Designing a minibinder against a Paracoccus GFA family protein

How does a small helical protein hold on to a surface where greasy side chains lie among carboxylates? Burying nonpolar groups is favorable, but taking water away from a charge is costly unless a polar partner replaces it. That was the problem posed by this site on a GFA family protein from Paracoccus.

Our target was: MTALNGQCLCGAVRFSAVPKAGASVCHCAMCRKWTGGINIAVDLAEAPVFKDDARLGVYRSSEWAERLFCSECGSSLLYRTVDGAHHVASAGCFEDPSQFPLESEIFIDEKPSSYDLAGEHPRMTGPEFMAMVAPEQEAE

The starting binder, 66 residues long, was: GLSSSEARQAFFEKPLLEYMKNYAKRKGMSPEERKEYAKKVAELYAKKFKNFDKEEFLKKAEEAFQ

Structure prediction before any mutation:
């Protein structure tokens, strides 16, 4: 888990981040509208460290989350929860996204029927994914 | 304790209920389909969370669908 440099299309927003694992594709309606296509995302071990954020835009997309973008070029860059527990980068922000093999699809119940992604990996509905990422409660 | 458990459940239920509301609307679900959808989600969460109150969740889901 090595820190990697990421940036927007124009280079005005630059950051360092530590990916946790490979990539997940999120099919939810918000992600599709936000990116204009298929959102290929990489979970981060911690908050990214911005090297240049003068053009960093922040959009509060829900009570629970913010979406970060470049205000100069429009690149969709990062997603984070308001509670600080979860940070995600668009895989395309990194120089070589091939280093992030596709490991899952989430919100498969919202995927447009016009295409499918190849590969054998978990495919989770929104409720299934939200249940998986919720804090463990079995020991209560 | 109890207030901590209730706070955690409320934190995850709200985004889940909002998602379900929007999803049901986009799919054009009938009232009967919405009830069945909520029951399936409640079953999923009851398996994951030992103290999950299915009856209260279904009531909240019905309110959210309106």
């Amino acid at each position: 888990m090595t820190a990697l440099n990421g940036q927007c299309l124009c280079g005005a927003v630059r950051f360092s981040a530590v990916p946790k694992a490979g990539a997940s594709v999120c099919h939810c309606a918000m992600c599709r509208k936000w990116t204009g296509g298929i959102n290929i995302a990489v979970d981060l071990a911690e908050a990214p460290v911005f090297k240049d954020d003068a053009r960093l835009g922040v959009y509060r997309s829900s009570e629970w989350a913010e979406r970060l973008f470049c205000s100069e070029c429009g690149s969709s860059l990062l997603y984070r929860t308001v509670d600080g527990a979860h940070h995600v980068a668009s895989a395309g922000c990194f120089e070589d996204p091939s280093q992030f093999p596709l490991e899952s699809e989430i919100f498969i119940d919202e995927k447009p029927s016009s295409y499918d992604l190849a590969g054998e990996h978990p495919r989770m509905t929104g409720p299934e994914f939200m249940a998986m990422v919720a804090p463990e409660q079995e020991a209560e | 304790g109890l207030s901590s458990s209730e706070a955690r459940q409320a934190f995850f239920e709200k985004p889940l209920l909002e998602y379900m509301k929007n999803y049901a609307k986009r799919k054009g679900m009938s009232p009967e389909e919405r009830k069945e959808y909520a029951k399936k989600v409640a079953e999923l969460y009851a398996k994951k969370f030992k103290n999950f109150d299915k009856e209260e969740f279904l009531k909240k889901a019905e309110e959210a669908f309106q």

Every structure and outcome here was predicted by a model, and none was measured.

At the start, the binder's first helix ran past target E63 and W64, the acidic pair D109 and E110, and a target helix bearing P127 and M130. Its second helix and the following loop met the target from P127 onward. A script chose the mutations, building each mutant on the best design so far, which I'll call the reference. Mutations always refer to binder residues.

1. We began with R8->Y + Y19->W + L44->V + K48->I. Binder Y19, in the first helix, lay against target F107, E110, G126, P127 and M130 and hydrogen-bonded to D109. Binder R8 grazed target P135, L44 met target P127 and E128, and K48 paired with target E136. This mutant was predicted to bind far more weakly than the reference. It had no reliable placement on the target, perhaps because tryptophan was too bulky for the tyrosine's niche and lacked its hydroxyl.

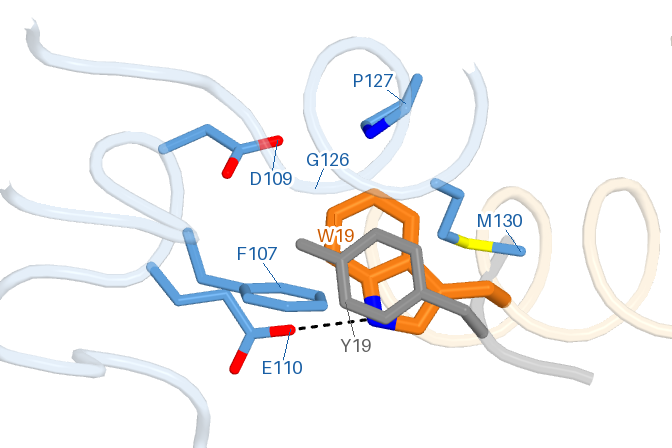
Y19->W, with the old side chain gray, the new one orange, and target residues including F107, D109 and M130 blue. Throughout, dashed lines are the polar contacts of just the one model drawn; the discussion ignores those that don't recur across predictions.

2. Next came E18->A + Y23->N + R26->H + Y45->W. Binder E18 touched target W64, Y23 covered target D109 and E110, R26 formed a salt bridge with target E110, and Y45 hydrogen-bonded to the target backbone at P127 and A131. Computed against the reference, the outcome was strongly negative for binding. No convincing complex emerged. Shortening both side chains facing target E110 may have left that acidic patch poorly partnered.

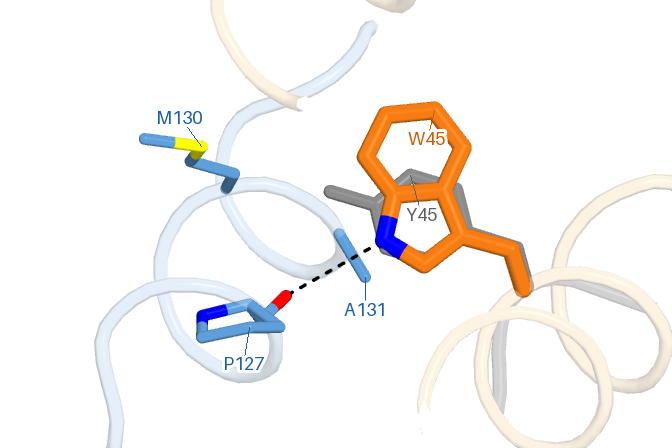
Y45->W beside target P127, M130 and A131.

3. R8->Q + F12->Y + P15->F + Y19->Q lay wholly in the first helix. Binder R8 and F12 sat by target P135, P15 rested on target W64, and Y19 filled its niche beside target F107. The predicted effect on binding was a large reduction. The model could not settle on a bound arrangement, plausibly because glutamine can hydrogen-bond but cannot replace a broad aromatic face.

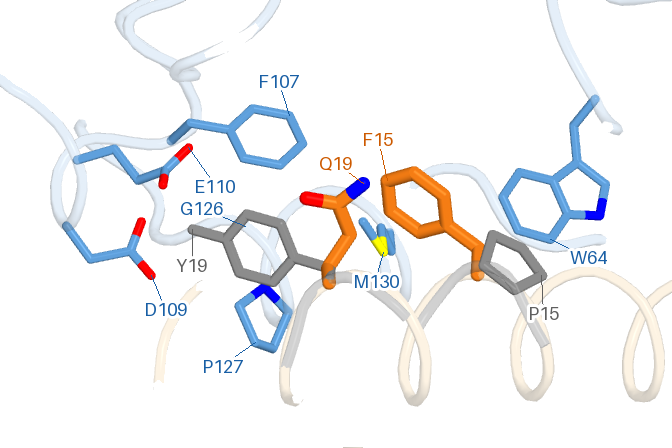
Y19->Q + P15->F, overlaid on the reference pose, with target W64, F107 and M130.

4. Now consider R8->H + Y23->H + L44->I + Y45->W. Binder R8 skimmed target P135 and Q137, Y23 lay over the target's acidic pair, and L44 and Y45 both met target P127. The mutant was expected to bind more strongly, and it became the reference. H8 settled against target P135, H23 added a hydrogen bond to target E110, and I44 kept the leucine's contacts. W45 retained the backbone bond to target P127, lost the one to A131 and reached M130, while binder K14 slipped off target W64. The new hydrogen bond and broader ring probably helped, though neither was tested alone.

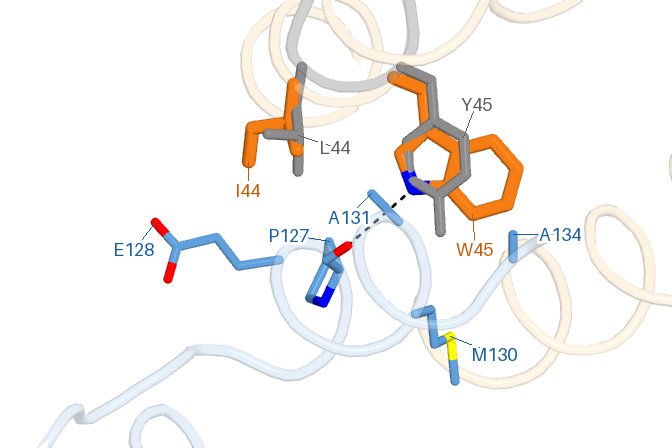
Y45->W + L44->I with target P127, E128, M130 and A131.

5. On that background came G1->A + L16->F + E18->L + I44->A. Binder G1 had no lasting partner and E18 brushed target W64, while L16 and I44 converged on target P127 from different helices. The computed comparison came out heavily negative for binding. There was no dependable complex to inspect, but enlarging one side chain and shrinking another could have spoiled the fit around that proline.

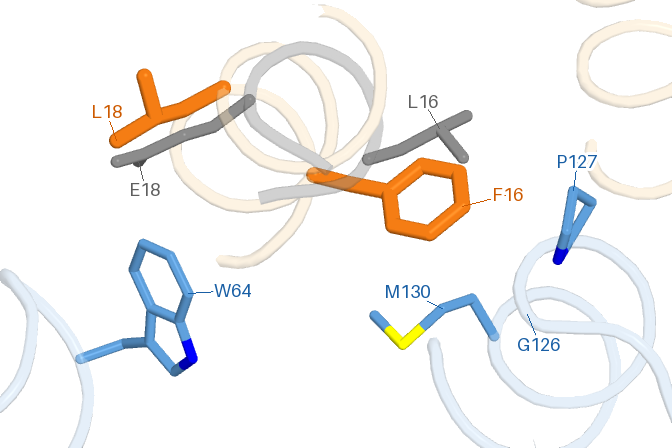
L16->F + E18->L near target W64, P127 and M130.

6. In L2->M + F11->T + L16->V + Y19->E, binder L2 and F11 had contributed little contact, whereas L16 and Y19 shared target P127 and M130. The modelled effect on binding, judged against the reference, was a steep reduction. The binder's position became uncertain. Glutamate would have put a negative charge beside target D109 and E110, a likely source of repulsion.

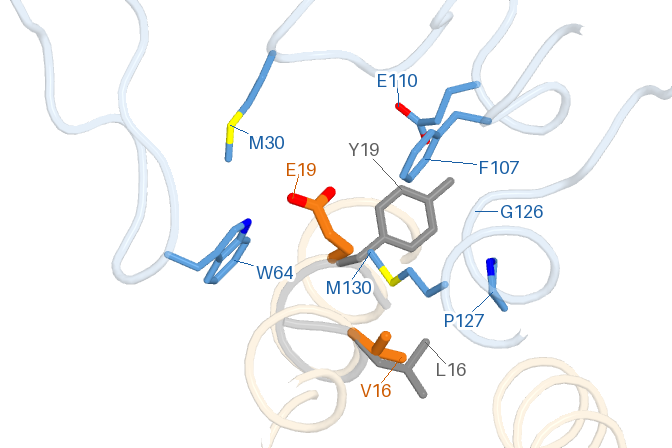
Y19->E + L16->V, overlaid on the reference pose, with target E110, P127 and M130.

7. Then came L2->Y + F11->V + L16->Q + H23->Y. Binder L2 and F11 were peripheral, L16 covered target P127 and M130, and H23 hydrogen-bonded to target E110. Much weaker binding was predicted for this mutant. No clear binding mode was found. A polar amide on a nonpolar patch, together with removal of the histidine, could account for that.

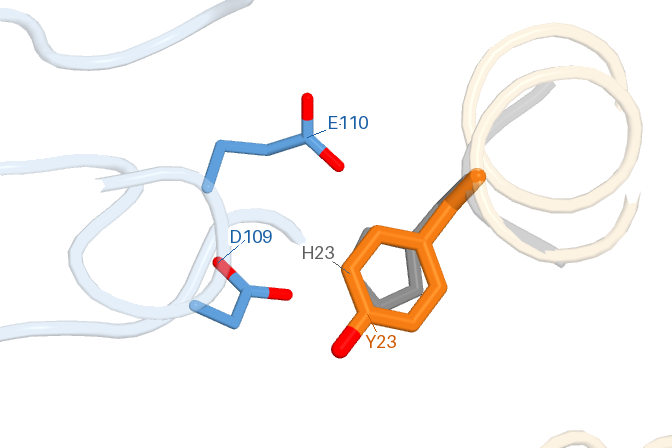
H23->Y, overlaid on the reference pose, beside target D109 and E110.

8. Take F11->I + P15->L + R26->I + I44->F. Binder F11 grazed target W64 and P15 rested on it, R26 met target A29 and paired with E110, and I44 touched target P127 and E128. Computed against the reference, the outcome was negative for binding. I11 made no lasting contact, L15 still met target W64, and I26 gave up the salt bridge. F44 shifted from target P127 to A131, keeping E128. The losses apparently outweighed new packing by binder F12 on target V133 and binder F49 on target A131.

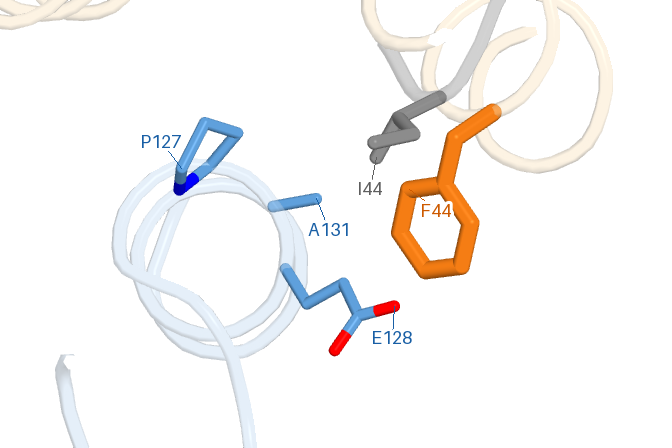
I44->F with target P127, E128 and A131.

9. The next mutant was Q9->M + L16->F + Y37->I + V41->D. Binder Q9 touched target Q137, while L16, V41 and, marginally, Y37 surrounded target P127. The expected effect on binding was a severe reduction. The model offered no trustworthy placement. Burying aspartate against a proline ring would be costly, although the larger residue at binder position 16 may also have interfered.

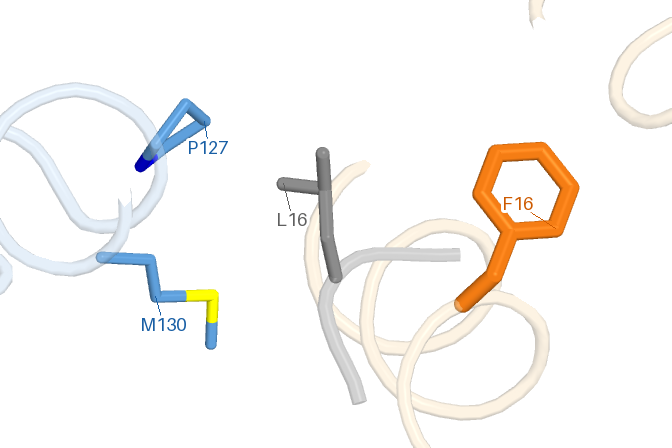
L16->F, overlaid on the reference pose, with target P127 and M130.

10. H23->Y + F49->L changed the histidine bonded to target E110 and a loop phenylalanine lying on target A134 and Q137. This mutant was predicted to bind far less well than the reference. Y23 touched only target D109, L49 made just glancing contacts, and binder R26 came away from target A29. Losing the hydrogen bond to target E110 was a plausible cause, though looser loop packing could have contributed.

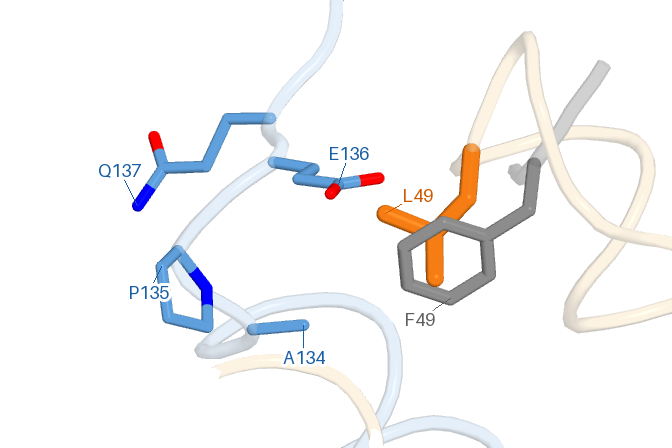
F49->L beside target A134, P135, E136 and Q137.

11. F11->M + F12->I replaced neighboring aromatics in the first helix. Binder F11 only brushed target W64, while F12 lay on target A134 and P135. The computed outcome was positive for binding, and both mutations passed into the reference. M11 had no stable partner and I12 kept target P135. Binder H8 and K48 gained hydrogen bonds to the target backbone at P135 and M132, respectively, while binder F49 lost target Q137. Slimmer side chains may have let this stretch of target settle closer.

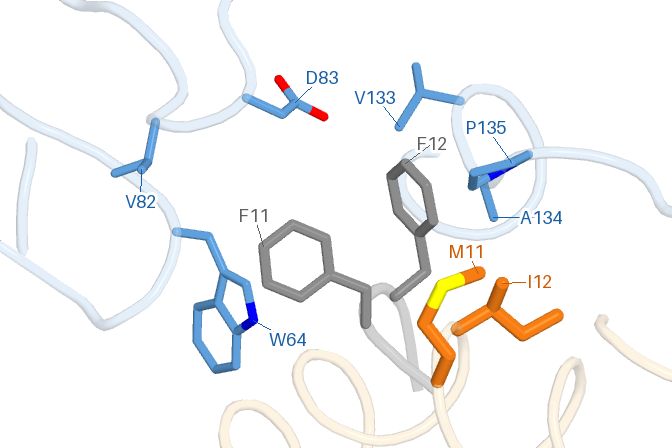
F12->I + F11->M with target W64, V133, A134 and P135.

12. From there we had M11->I + Y19->V + R26->I + Y37->H. Binder M11 was unengaged and Y37 nearly so, while Y19 hydrogen-bonded to target D109 and R26 paired with target E110. The effect on predicted binding was a sharp drop. No well-defined complex resulted. Valine was probably too short for the tyrosine's niche, and neither it nor isoleucine could partner a carboxylate.

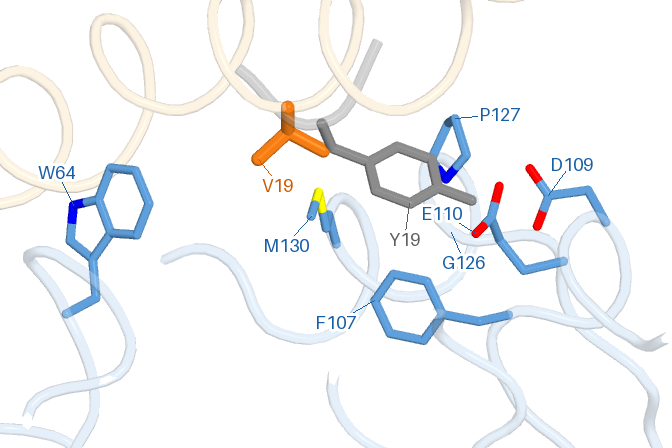
Y19->V, overlaid on the reference pose, with target F107, D109 and E110.

13. Next was P15->M + K27->R + K48->A + F49->L. Binder P15 rested on target W64 and F49 on target A134. Both lysines bonded to the target backbone, K27 at D109 and K48 at A131 and M132. The mutant was expected to bind more tightly, and it took over as the reference. M15 and R27 kept their predecessors' partners, A48 lost the hydrogen bonds but still touched target A131, and L49 met target A134 and P135. Binder I12 moved from target P135 onto M130 and V133, and the backbone bond from binder H8 switched to target V133. Better nonpolar packing may have repaid the lost bonds. Notice that F49->L had also been in mutant 10, which suggested that either H23->Y or the different surroundings mattered there.

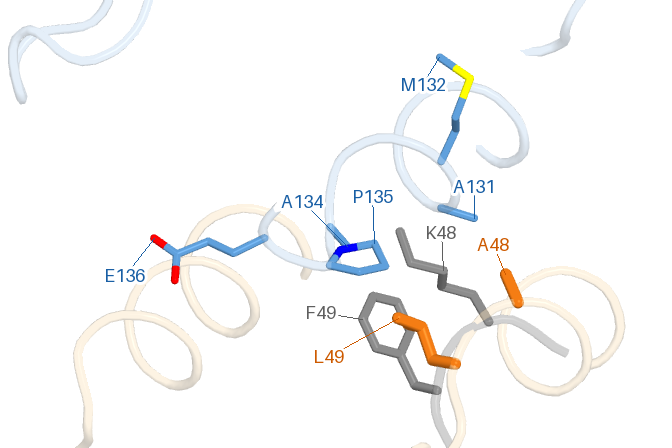
K48->A + F49->L with target A131, M132, A134 and P135.

14. In K14->R + Y19->L + R26->L + Y37->E, binder K14 had paired with target E63, Y19 and R26 had engaged the target's acidic pair, and Y37 had skimmed target P127. Computed against the new reference, the result was strongly negative for binding. The binder could not be placed with confidence. Leucines offered nonpolar bulk but presumably left those acids without their polar partners.

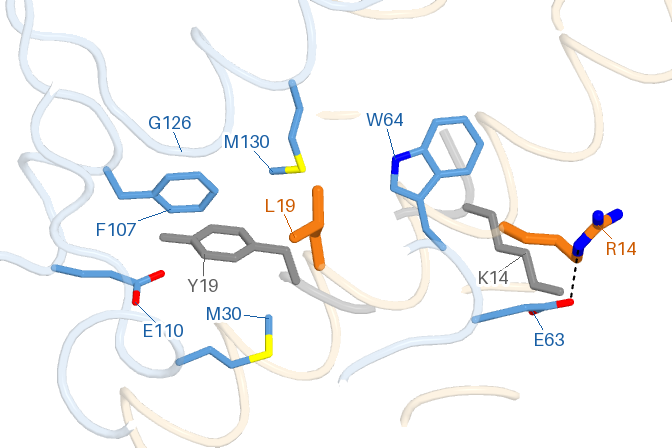
Y19->L + K14->R with target E63, W64, F107 and E110.

15. Now take K14->E + E18->W + R26->K + W45->Y. Binder K14 and R26 formed salt bridges with target E63 and E110, E18 touched target W64, and W45 spread over target M130, A131 and A134. The modelled effect on binding was a large reduction. With no reliable structure the cause stayed uncertain, but reversing the charge opposite target E63 could have turned attraction into repulsion.

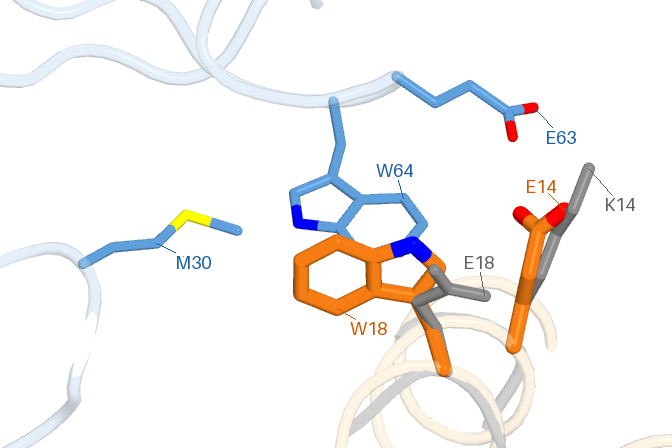
K14->E + E18->W, overlaid on the reference pose, near target E63 and W64.

16. E18->Q + V41->T altered a glutamate touching target W64 and a second-helix valine touching target P127. Binding was predicted to be on par with the reference, which stayed as it was. Q18 made no persistent contact, and T41 still met target P127. Threonine's valine-like shape probably preserved the fit, and the glutamate's contact seemed to matter little.

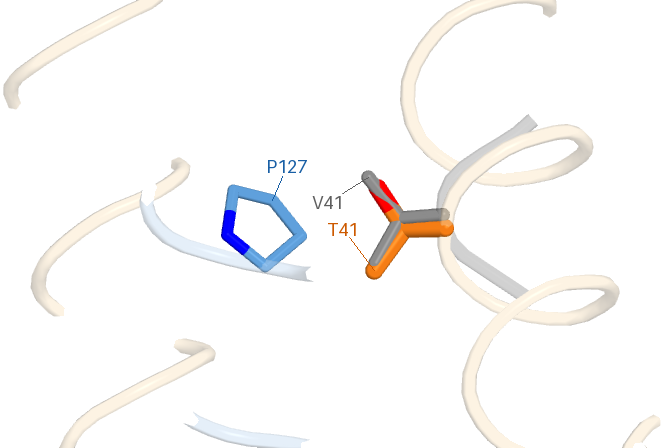
V41->T beside target P127.

17. Then came I12->N + Y19->N + R26->E + I44->Q. Binder I12 and Y19 both touched target M130, R26 paired with target E110, and I44 lay on target P127 and E128. The computed comparison was deeply unfavorable for binding. No credible bound arrangement appeared. Amides probably covered the nonpolar surface poorly, and the new glutamate would have faced a like charge.

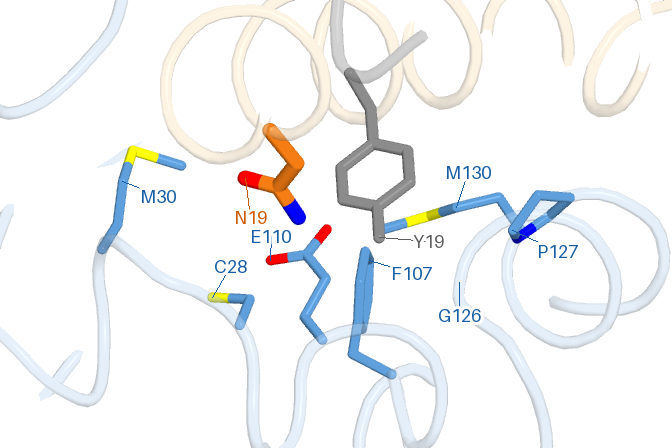
Y19->N with target F107, E110, P127 and M130.

18. In S4->K + M15->I + Y19->A + R27->K, binder S4 had no regular partner, M15 lay on target W64, and Y19 and R27 both hydrogen-bonded to target D109. The predicted effect on binding, judged against the reference, was a major reduction. The binder's placement was unresolved, and alanine would likely have left most of the tyrosine's niche empty.

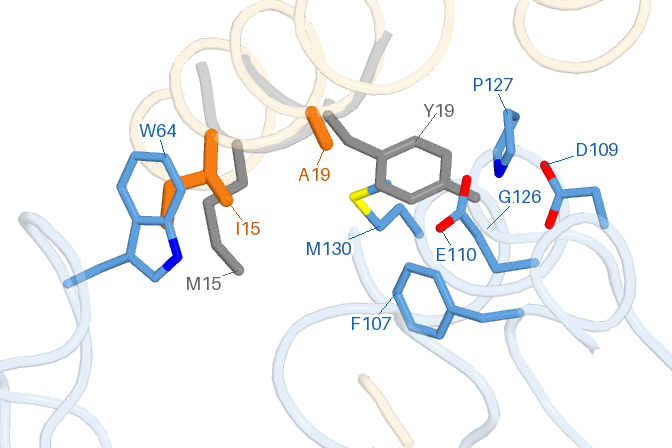
Y19->A + M15->I, overlaid on the reference pose, with target W64, F107 and D109.

The best design overall was mutant 13, which also carried the mutations of mutants 4 and 11. Its interface was modelled with confidence, and it was predicted to bind far better than the start.

Its sequence was: GLSSSEAHQAMIEKMLLEYMKNHAKRRGMSPEERKEYAKKVAEIWAKALKNFDKEEFLKKAEEAFQ

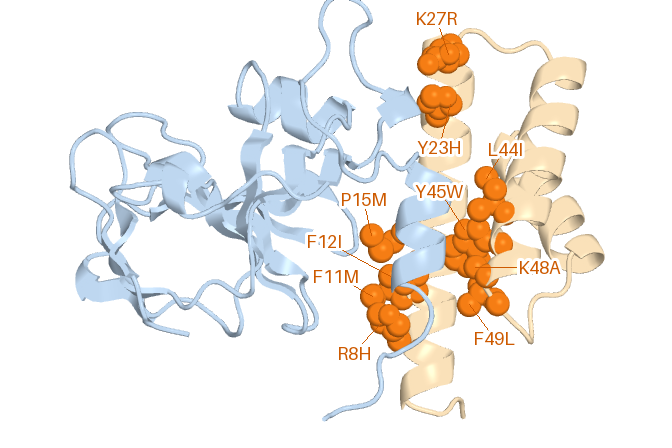
The whole final complex, with the target pale blue, the binder pale orange and side chains that differ from the start as orange spheres.

So what did this target want? At the center, the predictions favored keeping binder Y19, with a ring for target F107, P127 and M130 and a hydrogen bond for D109. Every mutant that replaced it fared far worse, although each carried other mutations too. Around it, they favored binder L16, V41, I44 and W45 as a nonpolar cover for the target helix bearing P127, with threonine tolerated at 41. Toward target A131 through P135, they preferred the modest aliphatic side chains of binder I12, A48 and L49, with H8 bonding to the target backbone.

At the acidic edges, the favored design offered polar partners: binder H23 and R26 for target E110, R27 for the backbone of target D109, and K14 for target E63, beside binder M15 on target W64. The predictions argued against acids facing those carboxylates, against stripping away their partners, and against crowding target P127 with phenylalanine at binder position 16 or 44 or with a charge at 41. Because the mutations always came in groups, these preferences were inferred from combinations and not established for any single residue.